Designing a minibinder for Peptidase M54

A phenylalanine on a strand of Peptidase M54, from the TACK group, sits where two helices of a 90-residue minibinder meet this target. The structures and binding effects described here all come from computation, with no experiment behind them.

Target sequence: MRRCLRVRIKGNCSEKLISALKIASEVVPELCFFFSDINSEYELIVGKEEPLKGASGLFDIPRKTAYVVELDGKYRLSRAILHEIGHMFGLSHCKNRNCVMNELSCLDDSYPELCHACRSTLREEIARSI

Starting binder: NDKELAEEAISEVDTLKEEASPEDAEYLDIIQEKMKKYFEENGGELTDEQLDEIGSMLKKLIKREKKKNGGKSQLVLKLEFLFEFLLKSQ

Folding the sequences together gives this model.
């Protein structure tokens, strides 16, 4: 029986954002994104401006909220989404350069990946929240 | 949980109606009522036939909206996203 974490999206709907959300959900099937506000504990805010100077994202564990800048490129955006959600669930930066949790992940405009360790940890943390 | 996902899908139609013309909102009302009925009959799921019916209605609306607005409106994008979600969840 498949269950997923419901994440409400706040931000302007664009072709890039829709593509990035689909990609993020392909990489982490336990994530389901919605625009409606009903029954969602978790929130992803997508904005055009950096939340802090030099930062492309933020996370707020008590408020169950992640914020990302709408980067150029659907893969960069999907990486940023997964990166901040990963932090929201307690993941630290990863030394694996191919992993979305790598510190420089959002500079890479290729299909996002999670290393085995980060993938396992994230899926376990999400499962605890369902 | 299937019930919760069905409720989210139904609620997503409400956000679509807020962006739609009165004509499109009426059509979305029909789609939403069919979804409610079918989800209730099947405990939060759609049969293959019901999914094809709902999908066909969504595709017709998407096609009409693309002709009116050139294909990249927020309404079209959200309709496509809802359709993809329904396919994925079944």
């Amino acid at each position: 029986m498949r269950r997923c974490l419901r994440v409400r999206i706040k931000g302007n709907c664009s072709e890039k954002l829709i593509s990035a959300l689909k990609i993020a959900s392909e990489v982490v099937p336990e994530l389901c994104f919605f625009f409606s506000d009903i029954n969602s504990e978790y929130e992803l805010i997508v904005g055009k401006e950096e939340p802090l100077k030099g930062a492309s994202g933020l996370f707020d564990i008590p408020r169950k909220t992640a914020y990302v800048v709408e980067l150029d490129g659907k893969y960069r955006l999907s990486r940023a989404i997964l990166h901040e959600i990963g932090h929201m669930f307690g993941l630290s930066h990863c030394k694996n350069r191919n992993c979305v949790m790598n510190e420089l992940s959002c500079l890479d405009d290729s299909y996002p990946e999670l290393c085995h360790a980060c993938r396992s940890t994230l899926r376990e943390e999400i499962a605890r929240s369902i | 949980n299937d019930k919760e996902l069905a409720e989210e899908a139904i609620s997503e139609v409400d956000t679509l109606k807020e962006e739609a013309s009165p004509e499109d909102a009426e059509y979305l009302d029909i789609i939403q009522e069919k979804m409610k009925k079918y989800f209730e009959e099947n405990g939060g799921e759609l049969t293959d036939e019901q999914l094809d019916e709902i999908g066909s209605m969504l595709k017709k609306l998407i096609k009409r909206e693309k002709k009116k607005n050139g294909g990249k409106s927020q309404l079209v994008l959200k309709l496509e996203f809802l359709f993809e979600f329904l396919l994925k969840s079944q």

That phenylalanine is target F34. Binder helix 1 covers it along with target R6 and S36, while helix 4 reaches it from the patch around target C13, I18 and K22. Each round mutates the current lead, which at first is the starting binder.

Round 1 tries E to L at position 84, and the binder likely ranks below the current lead. The glutamate, on helix 4, rests against target K22, whose positive charge leucine cannot complement. The variant has no reliable pose, so this explanation is tentative.

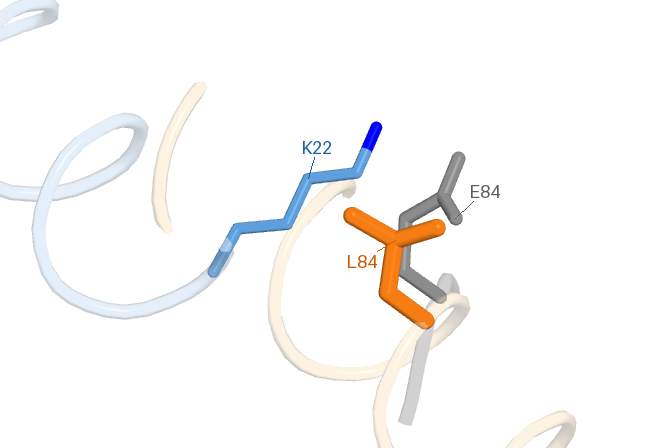
E to L at position 84, with the old side chain gray, the new one orange and target K22 blue. These views use one predicted model apiece and draw its polar contacts as dashes; the discussion ignores those that don't recur across predictions.

Round 2 brings S to E at position 11, predicted to bind more loosely than the current lead. The small helix 1 serine lies against target I38. A longer, charged side chain may suit that hydrophobic neighbour poorly, though the variant's placement is uncertain.

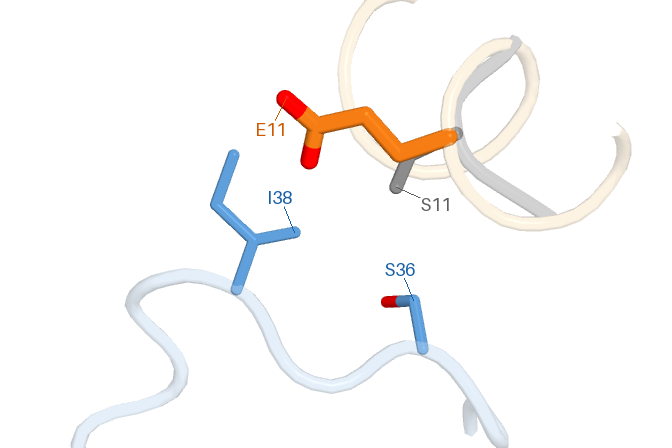
S to E at position 11, with target S36 and I38.

In round 3, what L to K at position 77 does is reduce predicted binding. The leucine, on helix 4, covers target C13, S14 and E15. Lysine might be expected to pair with that glutamate, but no trustworthy pose emerges, and the result hints that nonpolar packing matters more here.

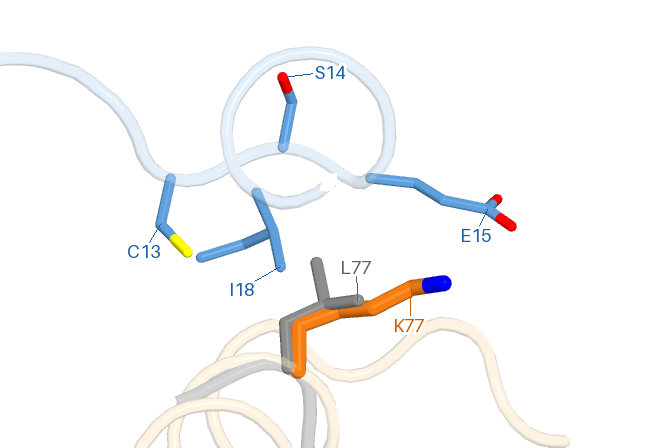
L to K at position 77, laid onto the earlier design's pose, with target C13, S14, E15 and I18.

The round 4 binder, with K to D at position 72, is predicted to grip the target less tightly. The loop lysine forms a salt bridge with target E15. Aspartate would offer a like charge instead, a plausible cause, although its own contacts cannot be assigned.

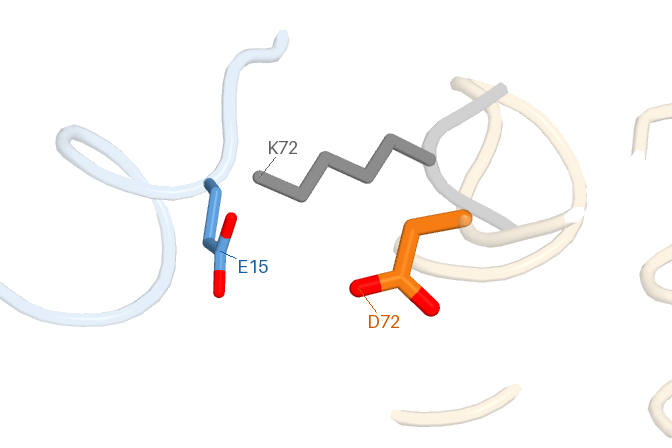
K to D at position 72, laid onto the earlier design's pose, with target E15.

Once round 5 introduces D to S at position 2, E to D at position 8 and F to L at position 81, the modelled interaction weakens. Binder D2 only grazes target R2, E8 pairs with target R6, and F81 nestles among target I18, L21, K22, F33 and F35. Leucine may fill that patch less well, but the pose is unresolved and the mutations cannot be separated.

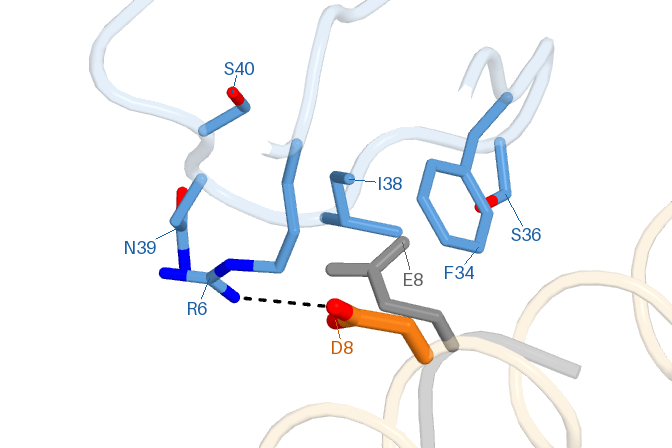
E to D at position 8, with target R6, F34, S36 and I38.

With E to A at position 8 in round 6, the binder likely ranks above the current lead, and it takes over that role. The helix 1 glutamate's salt bridge to target R6 and hydrogen bond to target S36 disappear, while alanine still packs against target F34 and I38. Binder E7 and S11 also let go of target N39 and I38, respectively. Lost contacts do not explain a gain, but a methyl group may be easier than a charge to bury beside these hydrophobic residues.

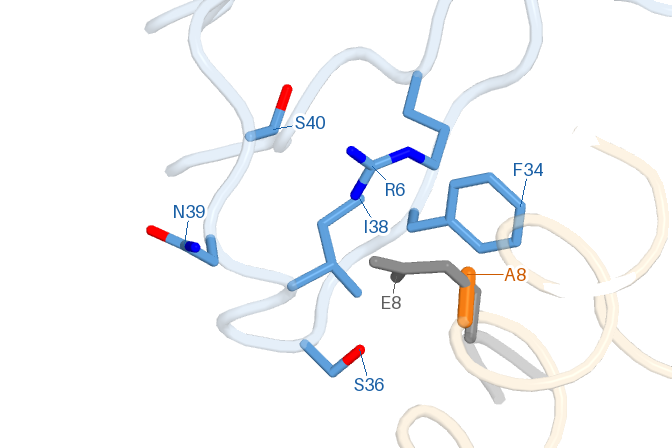
E to A at position 8, with target R6, F34, S36 and I38.

Round 7 combines T to V at position 15, F to I at position 85 and S to I at position 89, for tighter predicted binding. All are carried forward. Binder V15 stays against target S36, I85 keeps target F34 but leaves C32, and I89 brushes target M1. Elsewhere, binder K88 gains a hydrogen bond to target S25 and packing against C32. The smaller residue at 85 may let the end of helix 4 settle differently, but no mutation can be credited alone.

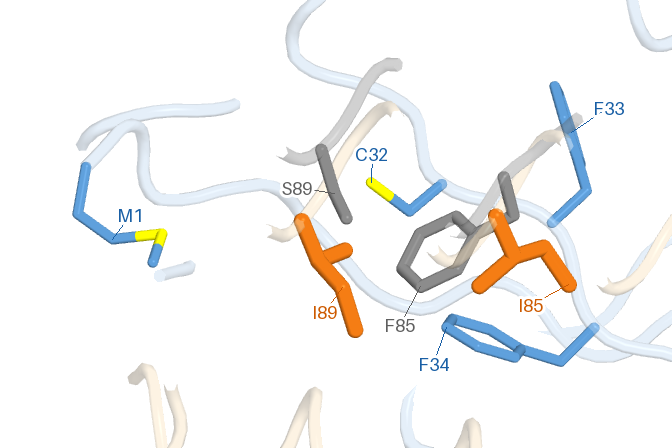
F to I at position 85 and S to I at position 89, with target M1, C32, F33 and F34.

In round 8, the effect of G to W at position 44 and Q to W at position 74 is to cut predicted binding sharply. Loop position 44 makes no lasting target contact either way. On helix 4, tryptophan touches target C13 and E15 but lacks the glutamine's hydrogen bond to the C13 backbone. Binder F81 also slips off target I18, suggesting that the added bulk shifts the helix.

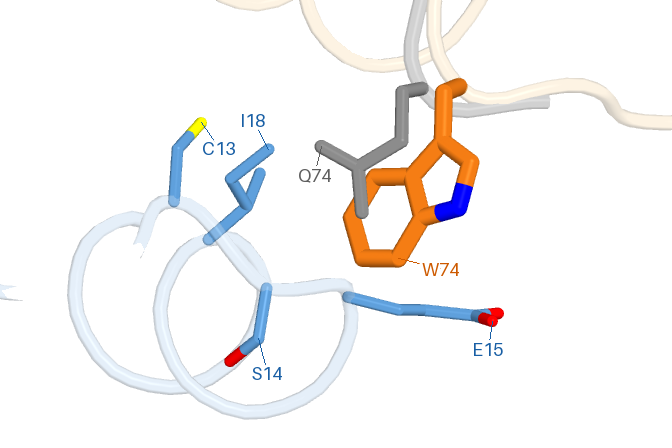
Q to W at position 74, with the old binder laid onto the new pose and target C13, S14, E15 and I18.

The round 9 binder, carrying A to L at position 8, A to G at position 9 and K to V at position 88, is predicted to grip far less tightly. Leucine reaches target R6, but binder L5 loses target C4 and F34. Valine cannot reproduce the lysine's hydrogen bonds to target S25 and the backbone of P29 and L31. Glycine gives up a faint touch on target F34 and may also loosen helix 1.

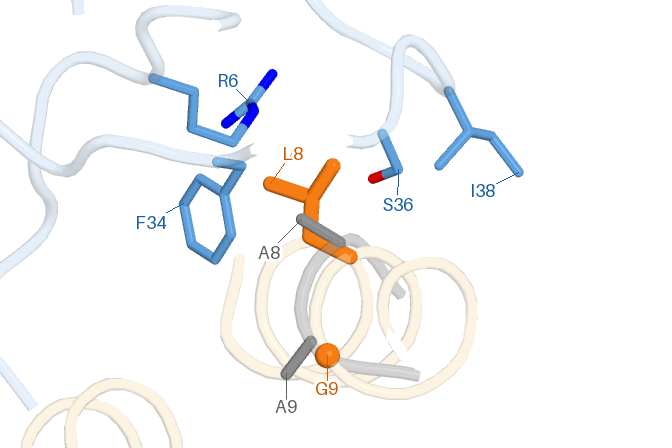
A to L at position 8 and A to G at position 9, with target R6, F34, S36 and I38.

Once A to I at position 8 is introduced in round 10, the computed interaction weakens. Isoleucine meets target R6 and F34, where alanine meets F34 and I38, and binder L5 again comes away from target F34. A bulky hydrophobic residue here seems to crowd its neighbour one helical turn away.

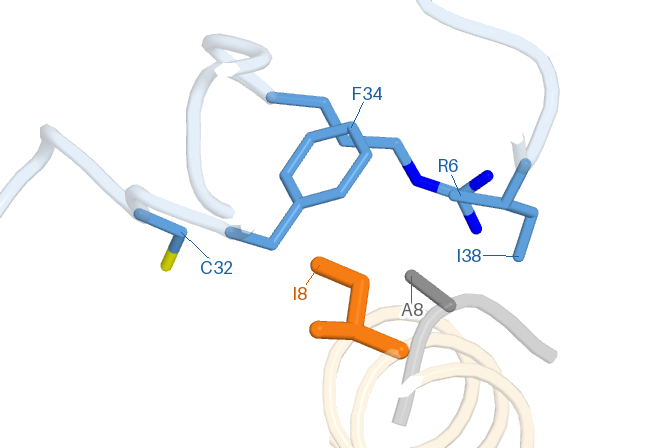
A to I at position 8, with target R6, C32, F34 and I38.

With E to D at position 4, L to A at position 5 and E to A at position 12, the round 11 binder likely ranks far below the current lead. Aspartate preserves the salt bridge to target R6, but the alanines hardly reach the target. Gone are binder L5's packing against target C4, R6 and F34, and binder E12's hydrogen bonds to target F35 and S36. These truncations on helix 1 are the likelier causes.

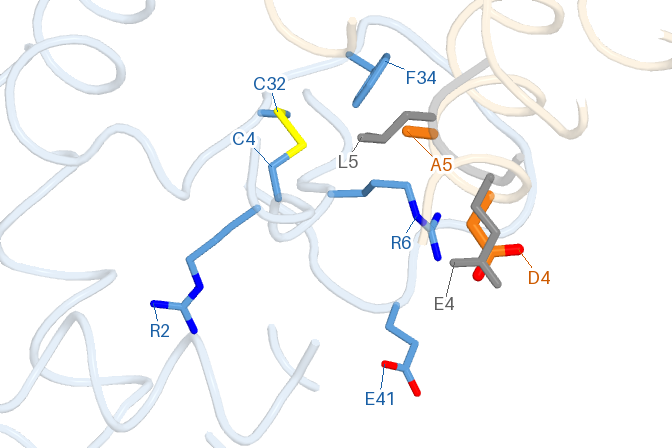
L to A at position 5 and E to D at position 4, with target C4, R6 and F34.

Round 12 pairs L to A at position 5 with A to L at position 9, and binding is expected to be looser. Binder L9 now leans on target F34, while A5 retains only target R6. Moving the leucine a turn along the helix apparently fails to replace its broader coverage from position 5.

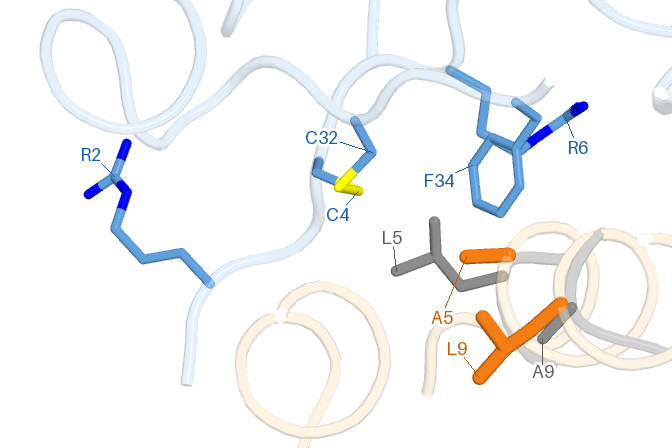
L to A at position 5 and A to L at position 9, with target C4, R6, C32 and F34.

What E to N at position 45 does in round 13 is boost predicted binding, making this variant the current lead. The mutation removes a negative charge from a binder loop. Neither residue is in stable contact with the target, so the contacts leave the gain unexplained.

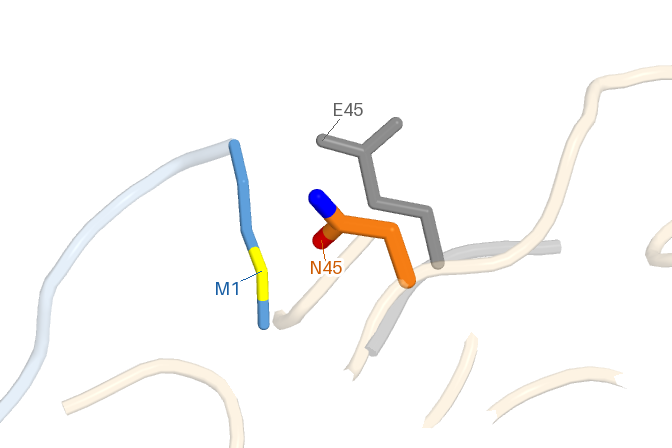
E to N at position 45, with target M1.

The round 14 form, with S to E at position 73 and K to A at position 88, has a much weaker predicted grip. Alanine only skims target R2, abandoning the lysine's hydrogen bonds to target S25, P29 and L31. Loop position 73 stays clear of the target, but neighbouring binder K72 loses its salt bridge to target E15, perhaps diverted by the new glutamate. Both ends of helix 4 thus lose polar anchors.

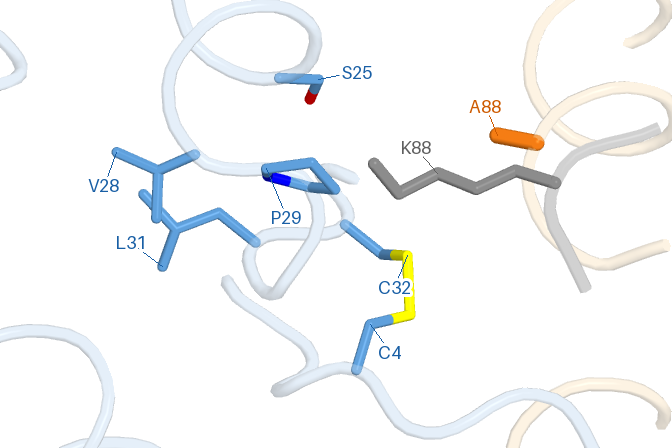
K to A at position 88, with target S25, P29, L31 and C32.

Once round 15 introduces K to V at position 72 and L to A at position 87, the modelled interaction weakens. Valine scarcely reaches target E15 and cannot form the salt bridge, while position 87 on helix 4 has no regular target partner. As in round 4, losing the positive charge is a plausible cause.

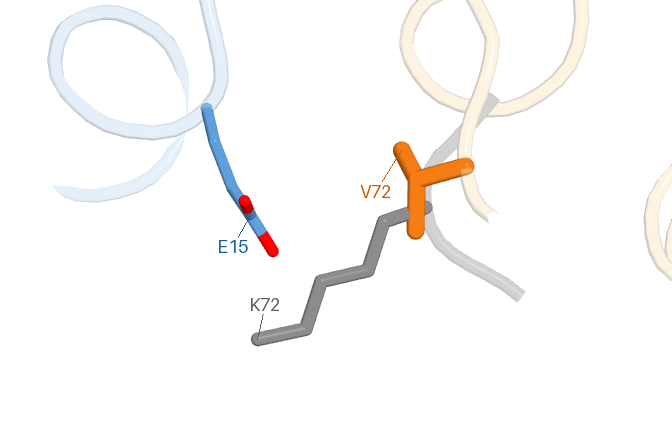
K to V at position 72, with target E15.

With D to M at position 2, E to R at position 4 and K to R at position 88, the round 16 binder likely ranks far below the current lead. Methionine merely brushes target R2. Binder R4 puts a positive charge beside target R6 in place of a salt bridge. Binder R88 lies against target S25 without the lysine's hydrogen bonds, suggesting that charge alone does not secure that fit.

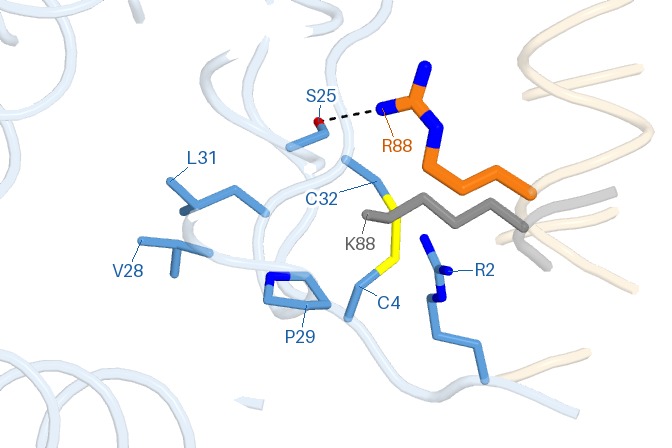
K to R at position 88, with target S25, P29, L31 and C32.

Round 17 tests L to M at position 5 with K to A at position 88, and predicted binding is far looser. Methionine keeps the leucine's contacts with target C4, R6 and F34 and adds C32. Alanine again forfeits the hydrogen bonds to target S25, P29 and L31.

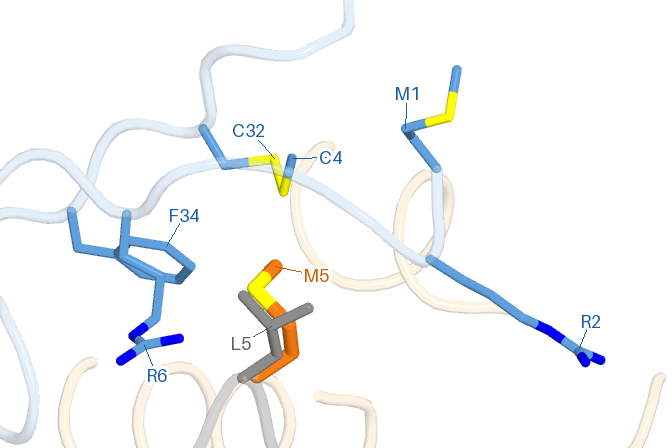
L to M at position 5, with target C4, R6, C32 and F34.

In round 18, L to M at position 5 alone reduces computed binding. Methionine again adds target C32, but binder K88 loses its hydrogen bond to the target S25 backbone, and the more flexible side chain may cost more to hold in place. The drop is smaller than in round 17, which points to a separate penalty there for removing binder K88.

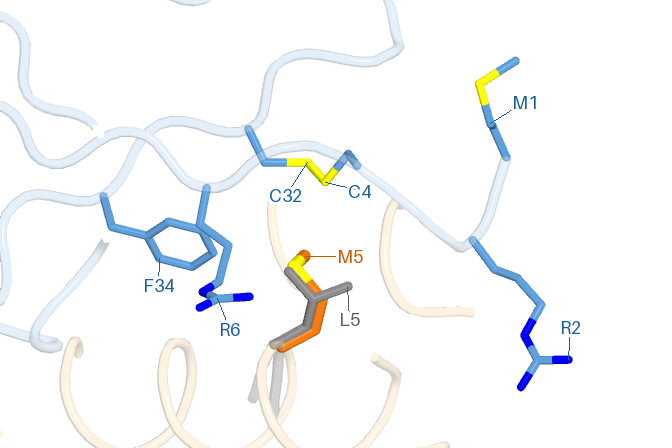
L to M at position 5, with target C4, R6, C32 and F34.

The round 19 form, with L to I at position 16 and E to Y at position 84, is predicted to grip more tightly and becomes the current lead. Glutamate by now only grazes target K22, whereas tyrosine packs against it and hydrogen bonds to target S25. A ring tipped with a hydroxyl offers a combination that the leucine of round 1 lacks. Position 16 on helix 1 makes no consistent target contact, though an indirect contribution remains possible.

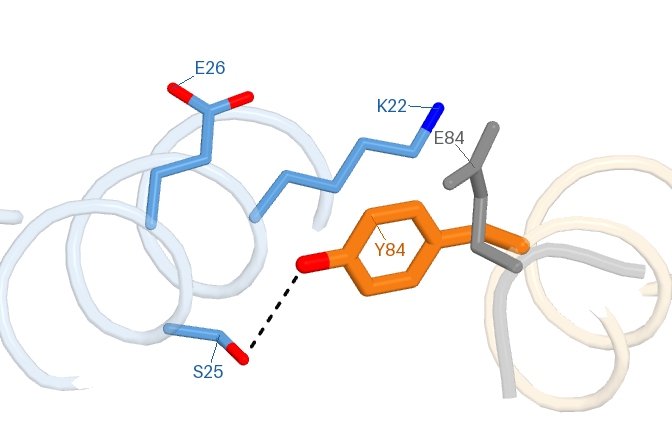
E to Y at position 84, with target K22, S25 and E26.

The round 19 design is the best overall, with a confidently modelled interface and far better predicted binding than the start. Its mutations leave the binder with A8, V15, I16, N45, Y84, I85 and I89.

Final binder: NDKELAEAAISEVDVIKEEASPEDAEYLDIIQEKMKKYFEENGGNLTDEQLDEIGSMLKKLIKREKKKNGGKSQLVLKLEFLFYILLKIQ

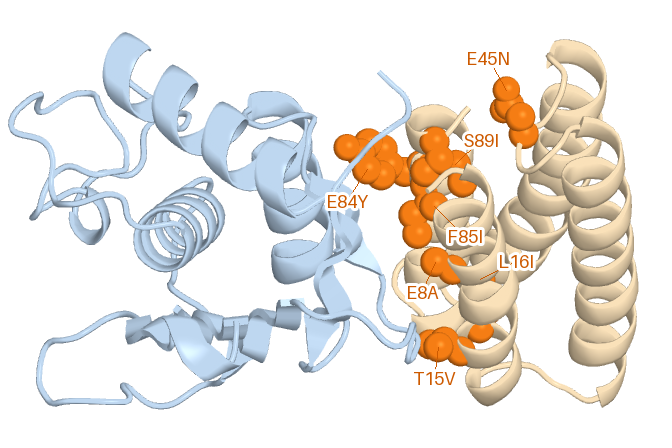
The final complex, with the target pale blue, the binder pale orange and side chains that differ from the start as orange spheres.

The predictions favor a closely fitted hydrophobic centre. Around target F34, that means leucine at binder position 5, a small alanine at 8 and a nonpolar residue such as isoleucine at 85. Binder F81 covers target I18, L21, F33 and F35, and binder L77 covers target C13 to E15. Tyrosine at 84 appears to suit target K22 and S25, although neither it nor the isoleucine at 85 is tested alone.

Around that centre, the predictions favor matched polar groups: an acid at binder position 4 for target R6, glutamate at 12 for the backbone of target F35 and S36, lysine at 72 for target E15, glutamine at 74 for the target C13 backbone, and lysine at 88 for target S25 and P29. They argue against like charges facing target R6 or E15, bulk at binder position 8 or 74, glutamate at 11, lysine at 77, leucine at 84, and replacing binder L5 or K88, even with a similar side chain.